The target is a DUF1508 domain-containing protein from Pseudomonadaceae, with the sequence: MPGWYEIKELSSGNRRVLLKNTAHGTLLETLAYPTQEAAEQAINSLRSSCAAVERYKRQMSPGGKNFFVIRDNTGAELLTSKLYDSEAAREQAIATIAQAGLSTELRKHA

The starting binder is a nanobody (VHH), with the sequence: QLQLVESGGGLVQAGGSMRLSCAASRNIVTFTTGWHRQAPGKQRELVAKILNTATAYADSVKGRFTISRDNTKNTVYLQMNSLKVEDTAVYYCAADDPYGDRTYWGQGTQVTVSS

Modelled complex:
């Protein structure tokens, strides 16, 4: 499924990157970058990381919920996912993100 | 929850230097952290912020102040050089939640620059 990126400005002036598609809305939300330039660099890192299977690190919360982390090619954390109720739900989300993250489209955040 | 404790403030003469520290109660590697200041009768303003290697500074402090962070000590630093009387303020450490729209604040430390 095709997706797109948006940059969300927070009340602090920091910026998060969102990856969205029509079917699911917001698929990912990143760390809060201090500048527009850092947020744009994060989009490039996400685009190159989302299809790379080794960049997804599957983890369990202390409460037994499934999640994952995406890191860039230097190992720096780009994001930690939301919690999923099952391994199957997490893997479906990863598959969706791996396709949507290849997008070159940047839209204005509403 | 996240607690932030500032230290290193005090009295310094104009032209002098001072280093502020902010100790965090937990790992802050994913937090955008920084310093704000509030002078008497003025609104709180951003001084500097950092995430990884990305930094931003207020124009009034560029070239004089340097923000840094030691993730192994969960500590954020502000090195302040060439201090001016107008740098007098209460300095607050701030950390933005990596996945929310919430800012955690320290209690503040007074910096007073005398002429």

The site spans strands and loops of the target. Leu31, Ala32, Tyr33 and Pro34 form a largely nonpolar loop that meets the binder's CDR1 and CDR2, while polar target residues, including Ser12, Asn14, Arg16, Glu77 and Thr80, form hydrogen bonds with CDR3. Residues are numbered sequentially along each chain, without an antibody numbering scheme.

All structures and outcomes described here come from computation, and none has been measured in the laboratory. Each variant makes one change to the template, the best design up to that point, and is compared with it.

## Asp96 to Ser

Changing Asp96 to Ser in the binder's CDR3 is predicted to be strongly deleterious. The aspartate forms hydrogen bonds with target Ser12 and Asn14, whereas the variant cannot be placed reliably on the target. Serine is shorter and uncharged, and probably cannot reproduce the bonds that the carboxylate accepts.

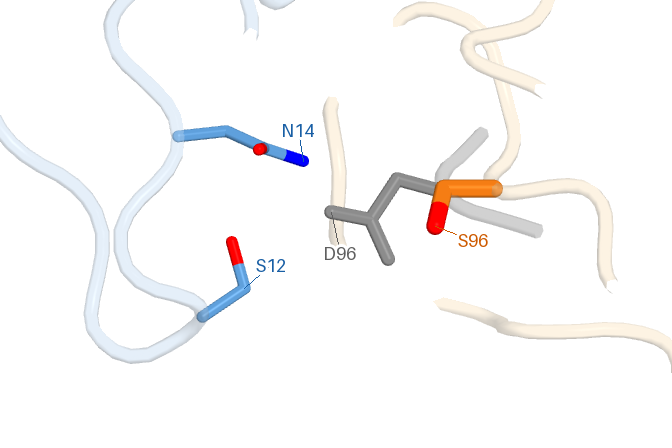
Binder Asp96 to Ser, with the old side chain in gray, the new one in orange and target Ser12 and Asn14 in blue. Throughout, dashed lines are the polar contacts of just the one model drawn; the text goes by what most predictions agree on, which may be fewer bonds.

## Asn52 to Asp

The CDR2 variant Asn52 to Asp is far inferior by the score. Asn52 only grazes target Ala76, yet replacing its amide with a carboxylate leaves no dependable model of the complex. The added negative charge may be unwelcome, but so slight a contact does not explain the loss.

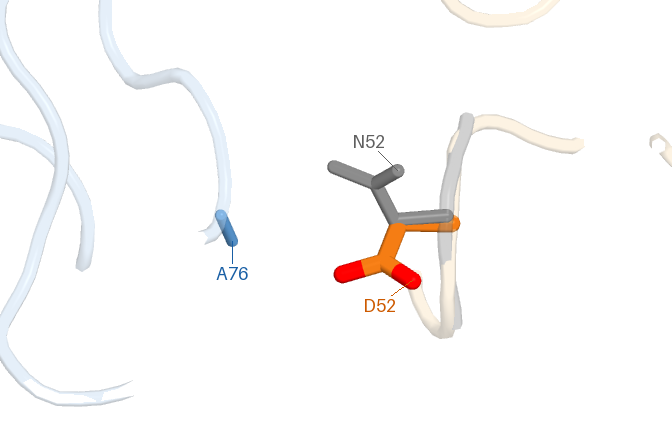
Binder Asn52 to Asp, shown with target Ala76.

## Ala56 to Asn

A strongly deleterious effect is predicted for Ala56 to Asn, also in CDR2. The alanine lies at the edge of the interface, in marginal contact with target Pro34 and Thr35. With asparagine the binding mode becomes uncertain, possibly because a larger, polar group fits poorly beside this loop.

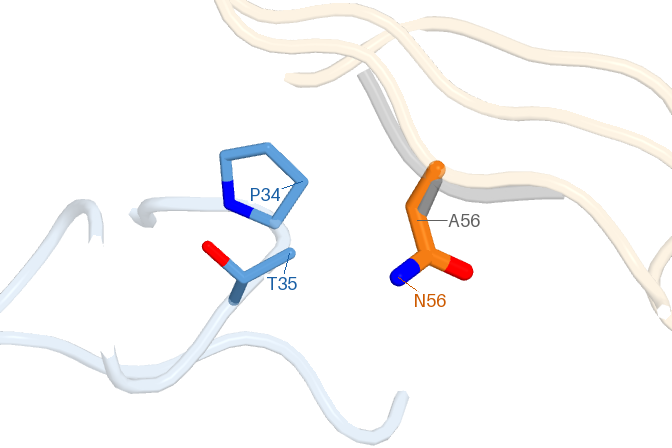
Binder Ala56 to Asn, overlaid on the template's pose, with target Pro34 and Thr35.

## Pro98 to Trp

Pro98 to Trp in CDR3 gives a variant that is inferior by the score. The backbone of Pro98 accepts a hydrogen bond from target Arg16, and the tryptophan variant has no well-defined position on the target. Proline restricts backbone rotation, so it may hold the loop in a shape that presents this carbonyl.

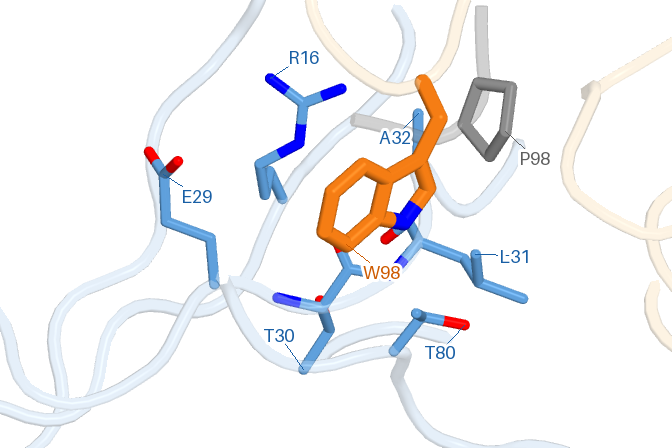
Binder Pro98 to Trp among target Arg16, Glu29, Thr30, Leu31, Ala32 and Thr80.

## Gly100 to Gln

The change of Gly100 to Gln in CDR3 is predicted to be highly deleterious. In the template, the glycine backbone forms a hydrogen bond with target Arg16. No credible complex is obtained with glutamine, whose long side chain may be more than this part of the loop can accommodate.

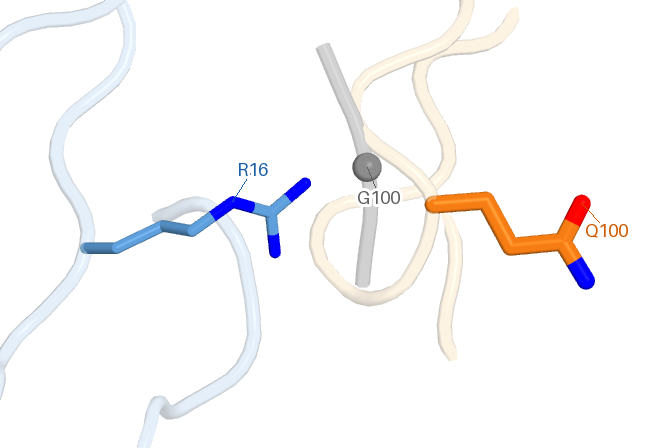
Binder Gly100 to Gln, superimposed on the template's pose, with target Arg16.

## Asp96 to Thr

By the score, Asp96 to Thr is far inferior to the template. The change removes the carboxylate that bonds to target Ser12 and Asn14, and the binder's placement becomes unreliable. Threonine fares as serine does, which suggests that a hydroxyl cannot stand in for the charge and geometry of aspartate here.

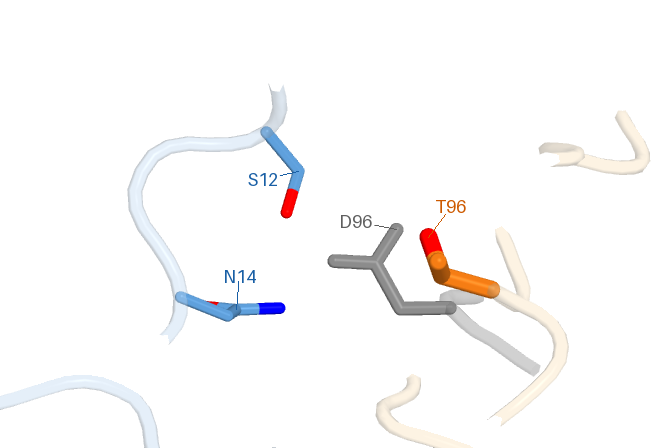
Binder Asp96 to Thr beside target Ser12 and Asn14.

## Pro98 to Leu

Pro98 to Leu is predicted to be strongly deleterious. The template's backbone bond to target Arg16 cannot be assessed in the variant, because the complex is too uncertain. Leucine keeps the position nonpolar but lacks the proline ring, supporting the inference that loop shape matters more here than hydrophobic bulk.

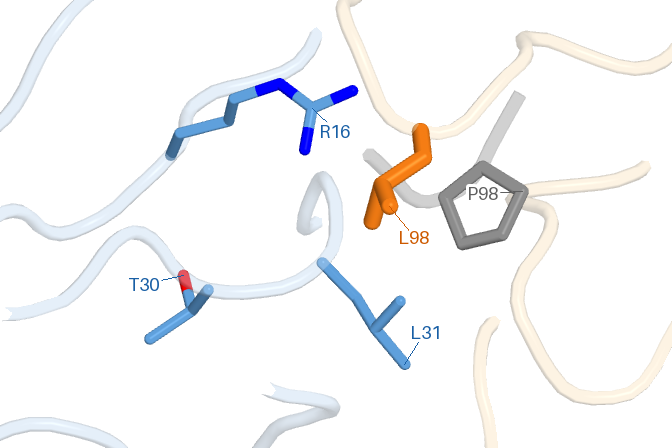
Binder Pro98 to Leu with target Arg16, Thr30 and Leu31.

## Thr30 to Met

In CDR1, the binder change Thr30 to Met is far inferior by the score. The threonine rests against target Leu31, while the methionine variant yields no trustworthy arrangement of the two chains. Methionine would ordinarily suit a leucine neighbor, so the contacts leave this result unexplained.

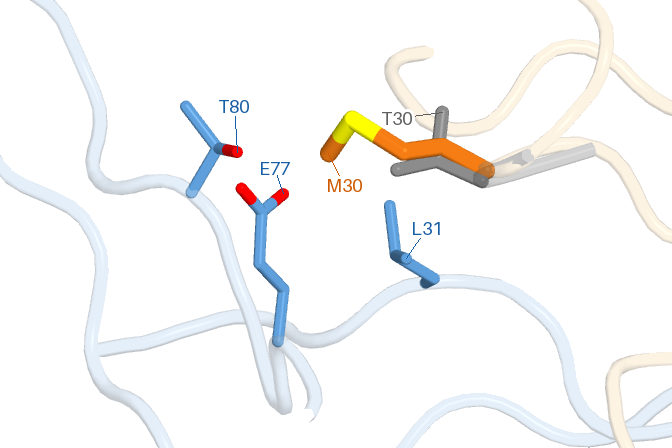
Binder Thr30 to Met near target Leu31, Glu77 and Thr80.

## Leu51 to Thr

The prediction for Leu51 to Thr in CDR2 is strongly deleterious. Leucine lies across target Leu31, Tyr33 and Pro34, and with threonine the binding mode is unresolved. The shorter, more polar side chain probably covers too little of this hydrophobic patch.

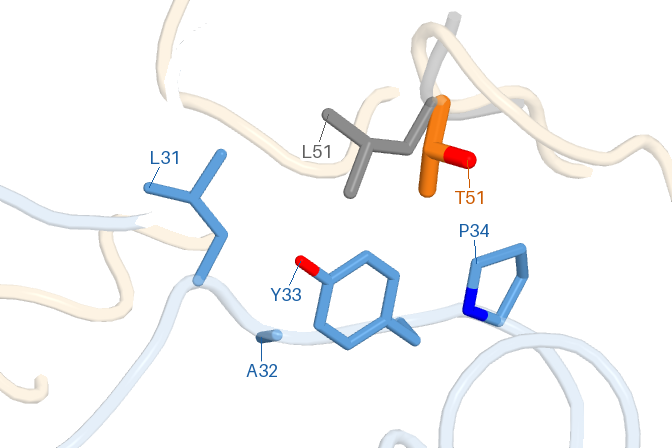
Binder Leu51 to Thr, overlaid on the template's pose, with target Leu31, Ala32, Tyr33 and Pro34.

## Asp97 to Ser

Changing Asp97 to Ser in CDR3 is predicted to be beneficial. Both residues bond to target Arg16 through the backbone, so the contacts do not account for the gain. One possibility is that a small neutral residue eases repulsion in a loop that also carries binder Asp96 and Asp101. The Ser97 variant becomes the template.

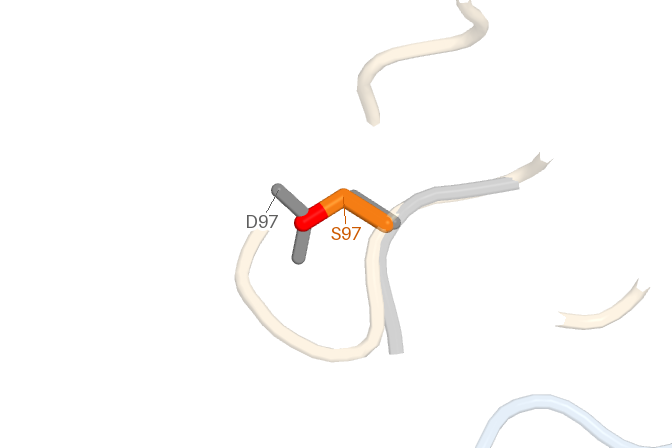
Binder Asp97 to Ser, with no target residue near enough to be drawn.

## Lys49 to His

The CDR2 variant Lys49 to His is far inferior by the score. Lysine forms a hydrogen bond with target Asn14 and lies against Pro34, a dual role suited to its terminal amine and aliphatic stem. The histidine variant cannot be positioned with confidence, perhaps because its shorter, rigid side chain cannot serve both partners.

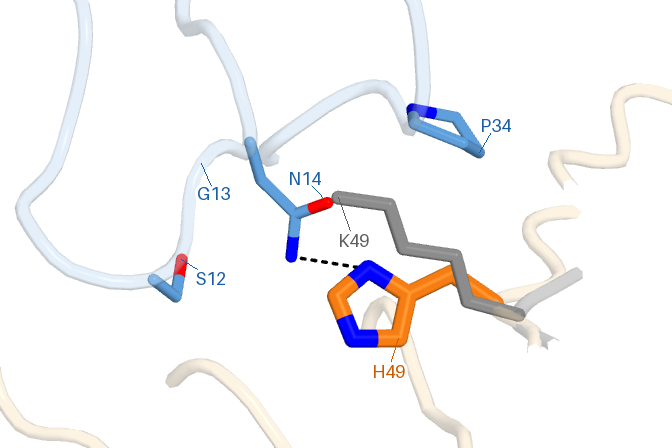
Binder Lys49 to His with target Ser12, Gly13, Asn14 and Pro34.

## Thr30 to Arg

The binder change Thr30 to Arg is predicted to be neutral. In the current template the threonine contacts target Leu31 and Glu77, and arginine keeps both contacts while adding a salt bridge to Glu77. Elsewhere, binder Tyr99 loses its packing against target Thr80, and the hydrogen bonds from the binder's Gly100 backbone to target Arg16 and from binder Asp101 to target Ser11 disappear. These losses may offset the new charge pair, and the template retains Thr30.

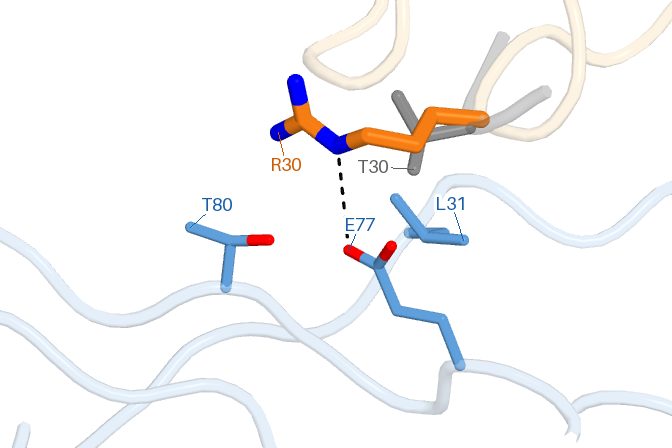
Binder Thr30 to Arg beside target Leu31, Glu77 and Thr80.

## Thr103 to Asn

Thr103 to Asn, near the end of CDR3, is far inferior by the score. The threonine makes no persistent contact with the target, yet the variant gives no reliable complex. The contacts offer no explanation, although an indirect effect on the base of the loop is possible.

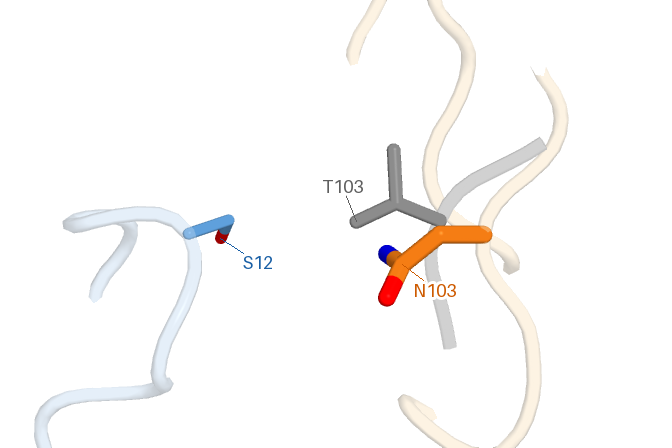
Binder Thr103 to Asn, shown with target Ser12.

## Gly100 to Ser

A strongly beneficial effect is predicted for Gly100 to Ser. The glycine's backbone bond to target Arg16 gives way to a glancing contact, and binder Asp101 loses its bond to target Ser11, so the gain is not evident from the contacts. Serine may limit the flexibility of CDR3 without the bulk that glutamine brings. Ser100 joins Ser97 in the template.

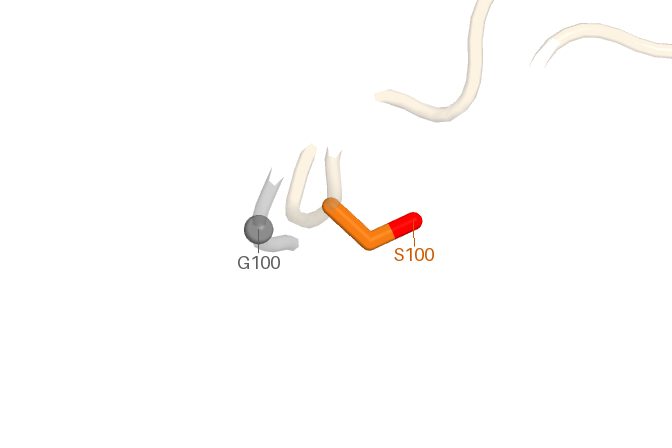
Binder Gly100 to Ser, with no target residue within drawing range.

## Ala54 to Val

Ala54 to Val in CDR2 is predicted to be deleterious. Alanine sits against target Pro34, and valine keeps that contact while also reaching Ala38 in a target helix. The extra contact brings no net advantage, possibly because the branched side chain crowds the interface or strains the CDR2 turn.

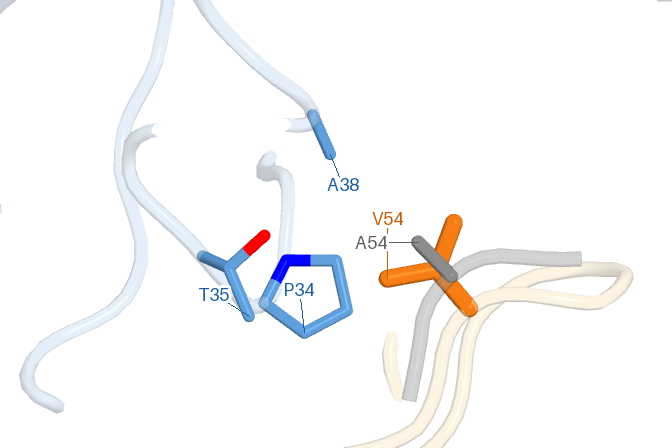
Binder Ala54 to Val with target Pro34, Thr35 and Ala38.

## Pro98 to Phe

By the score, the Pro98 to Phe variant is far inferior. Proline still bonds through its backbone to target Arg16 in this template, and phenylalanine leaves the binder's position in doubt. As with tryptophan and leucine, the cause may be lost rigidity, added bulk or both.

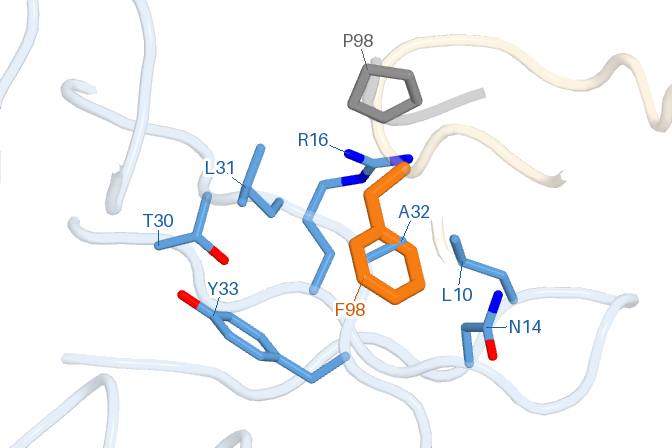
Binder Pro98 to Phe, superimposed on the template's pose, with target residues including Asn14, Arg16, Leu31 and Ala32.

## Lys49 to Tyr

Changing Lys49 to Tyr is predicted to be highly deleterious. The lysine's hydrogen bond to target Asn14 and contact with Pro34 give way to an ill-defined complex. Together with the histidine result, this suggests that an aromatic ring cannot replace a flexible, positively charged side chain here, even if it carries a polar group.

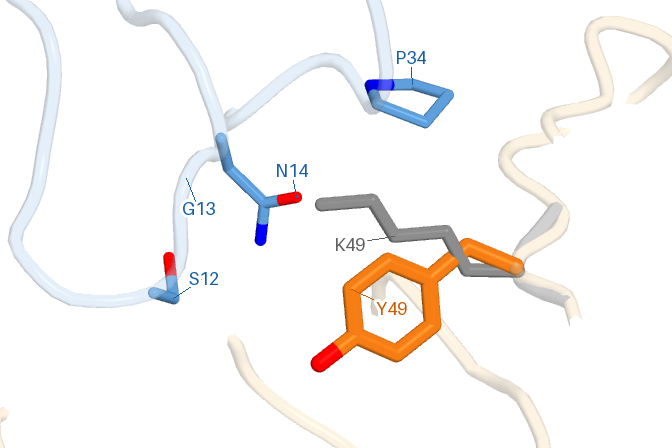
Binder Lys49 to Tyr, overlaid on the template's pose, with target Ser12, Gly13, Asn14 and Pro34.

## Thr32 to Val

The CDR1 variant Thr32 to Val is superior by the score. Threonine contacts target Asn14 and forms a hydrogen bond with the backbone of Ala32. Valine, with a methyl in place of the hydroxyl, gives up that bond but nestles against target Asn14, Ala32, Tyr33 and Pro34.

Binder Pro98 now forms a backbone-to-backbone bond with target Ala32, and binder Tyr99 gains contact with target Thr30, although binder Leu51 loses contact with target Leu31. A nonpolar residue of the same shape appears to fit this loop better, while the target backbone still finds a polar partner. Val32 is carried into the template.

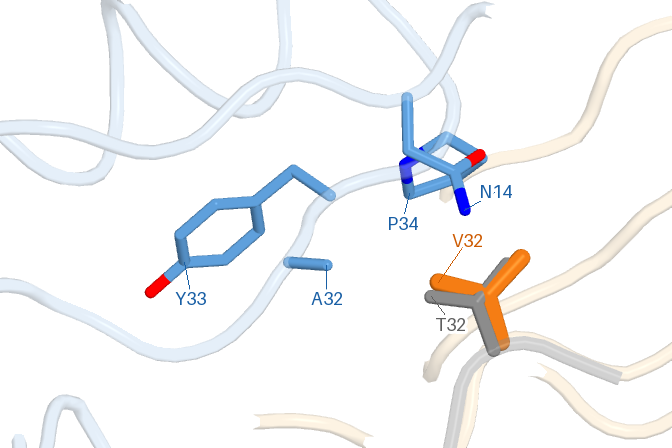
Binder Thr32 to Val among target Asn14, Ala32, Tyr33 and Pro34.

## Val32 to Tyr

Val32 to Tyr is predicted to be strongly deleterious. Valine fits among target Asn14, Ala32, Tyr33 and Pro34, whereas tyrosine gives no convincing binding mode. A space that accepts threonine or valine is probably too small for a phenol ring.

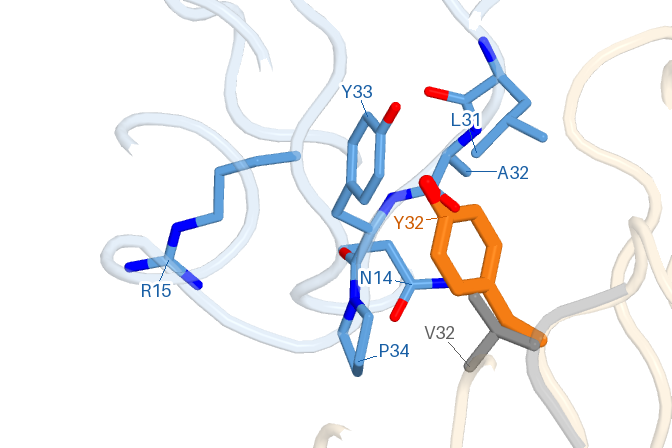
Binder Val32 to Tyr, superimposed on the template's pose, with target residues including Asn14, Ala32, Tyr33 and Pro34.

## The resulting design and the target's preferences

The best design combines Thr32 to Val, Asp97 to Ser and Gly100 to Ser. It is far superior to the starting binder by the score, and its interface is predicted with confidence. Its sequence is: QLQLVESGGGLVQAGGSMRLSCAASRNIVTFVTGWHRQAPGKQRELVAKILNTATAYADSVKGRFTISRDNTKNTVYLQMNSLKVEDTAVYYCAADSPYSDRTYWGQGTQVTVSS

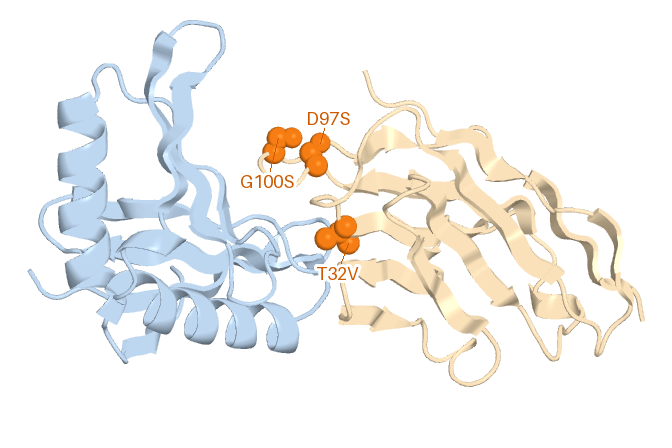
The whole final complex, with the target in pale blue, the binder in pale orange and the side chains that differ from the start as orange spheres.

Against the target loop from Leu31 to Pro34, the predictions favor nonpolar binder side chains of closely matched size: valine at position 32, leucine at 51 and alanine at 54. Target Asn14 is best served by hydrogen bonds from binder Lys49 and Asp96. At binder position 30, beside target Leu31 and Glu77, threonine suffices and arginine offers no net gain.

In CDR3, the predictions favor proline at 98, whose backbone bonds to target Arg16 and Ala32, with small, neutral serines at 97 and 100. Binder Tyr99 is untested by substitution but prominent in the modelled interface, where it lies against target Thr30, Leu31, Leu79 and Thr80 and forms hydrogen bonds with Glu77 and the Thr80 backbone.

The predictions disfavor large side chains at binder positions 32, 98 and 100, aromatic rings at 49, small hydroxyl residues in place of Leu51 or Asp96, methionine at 30, and the larger residues tried at 54 and 56. They also favor keeping binder Asn52 and Thr103, which are sensitive to the changes tried despite making little or no contact with the target.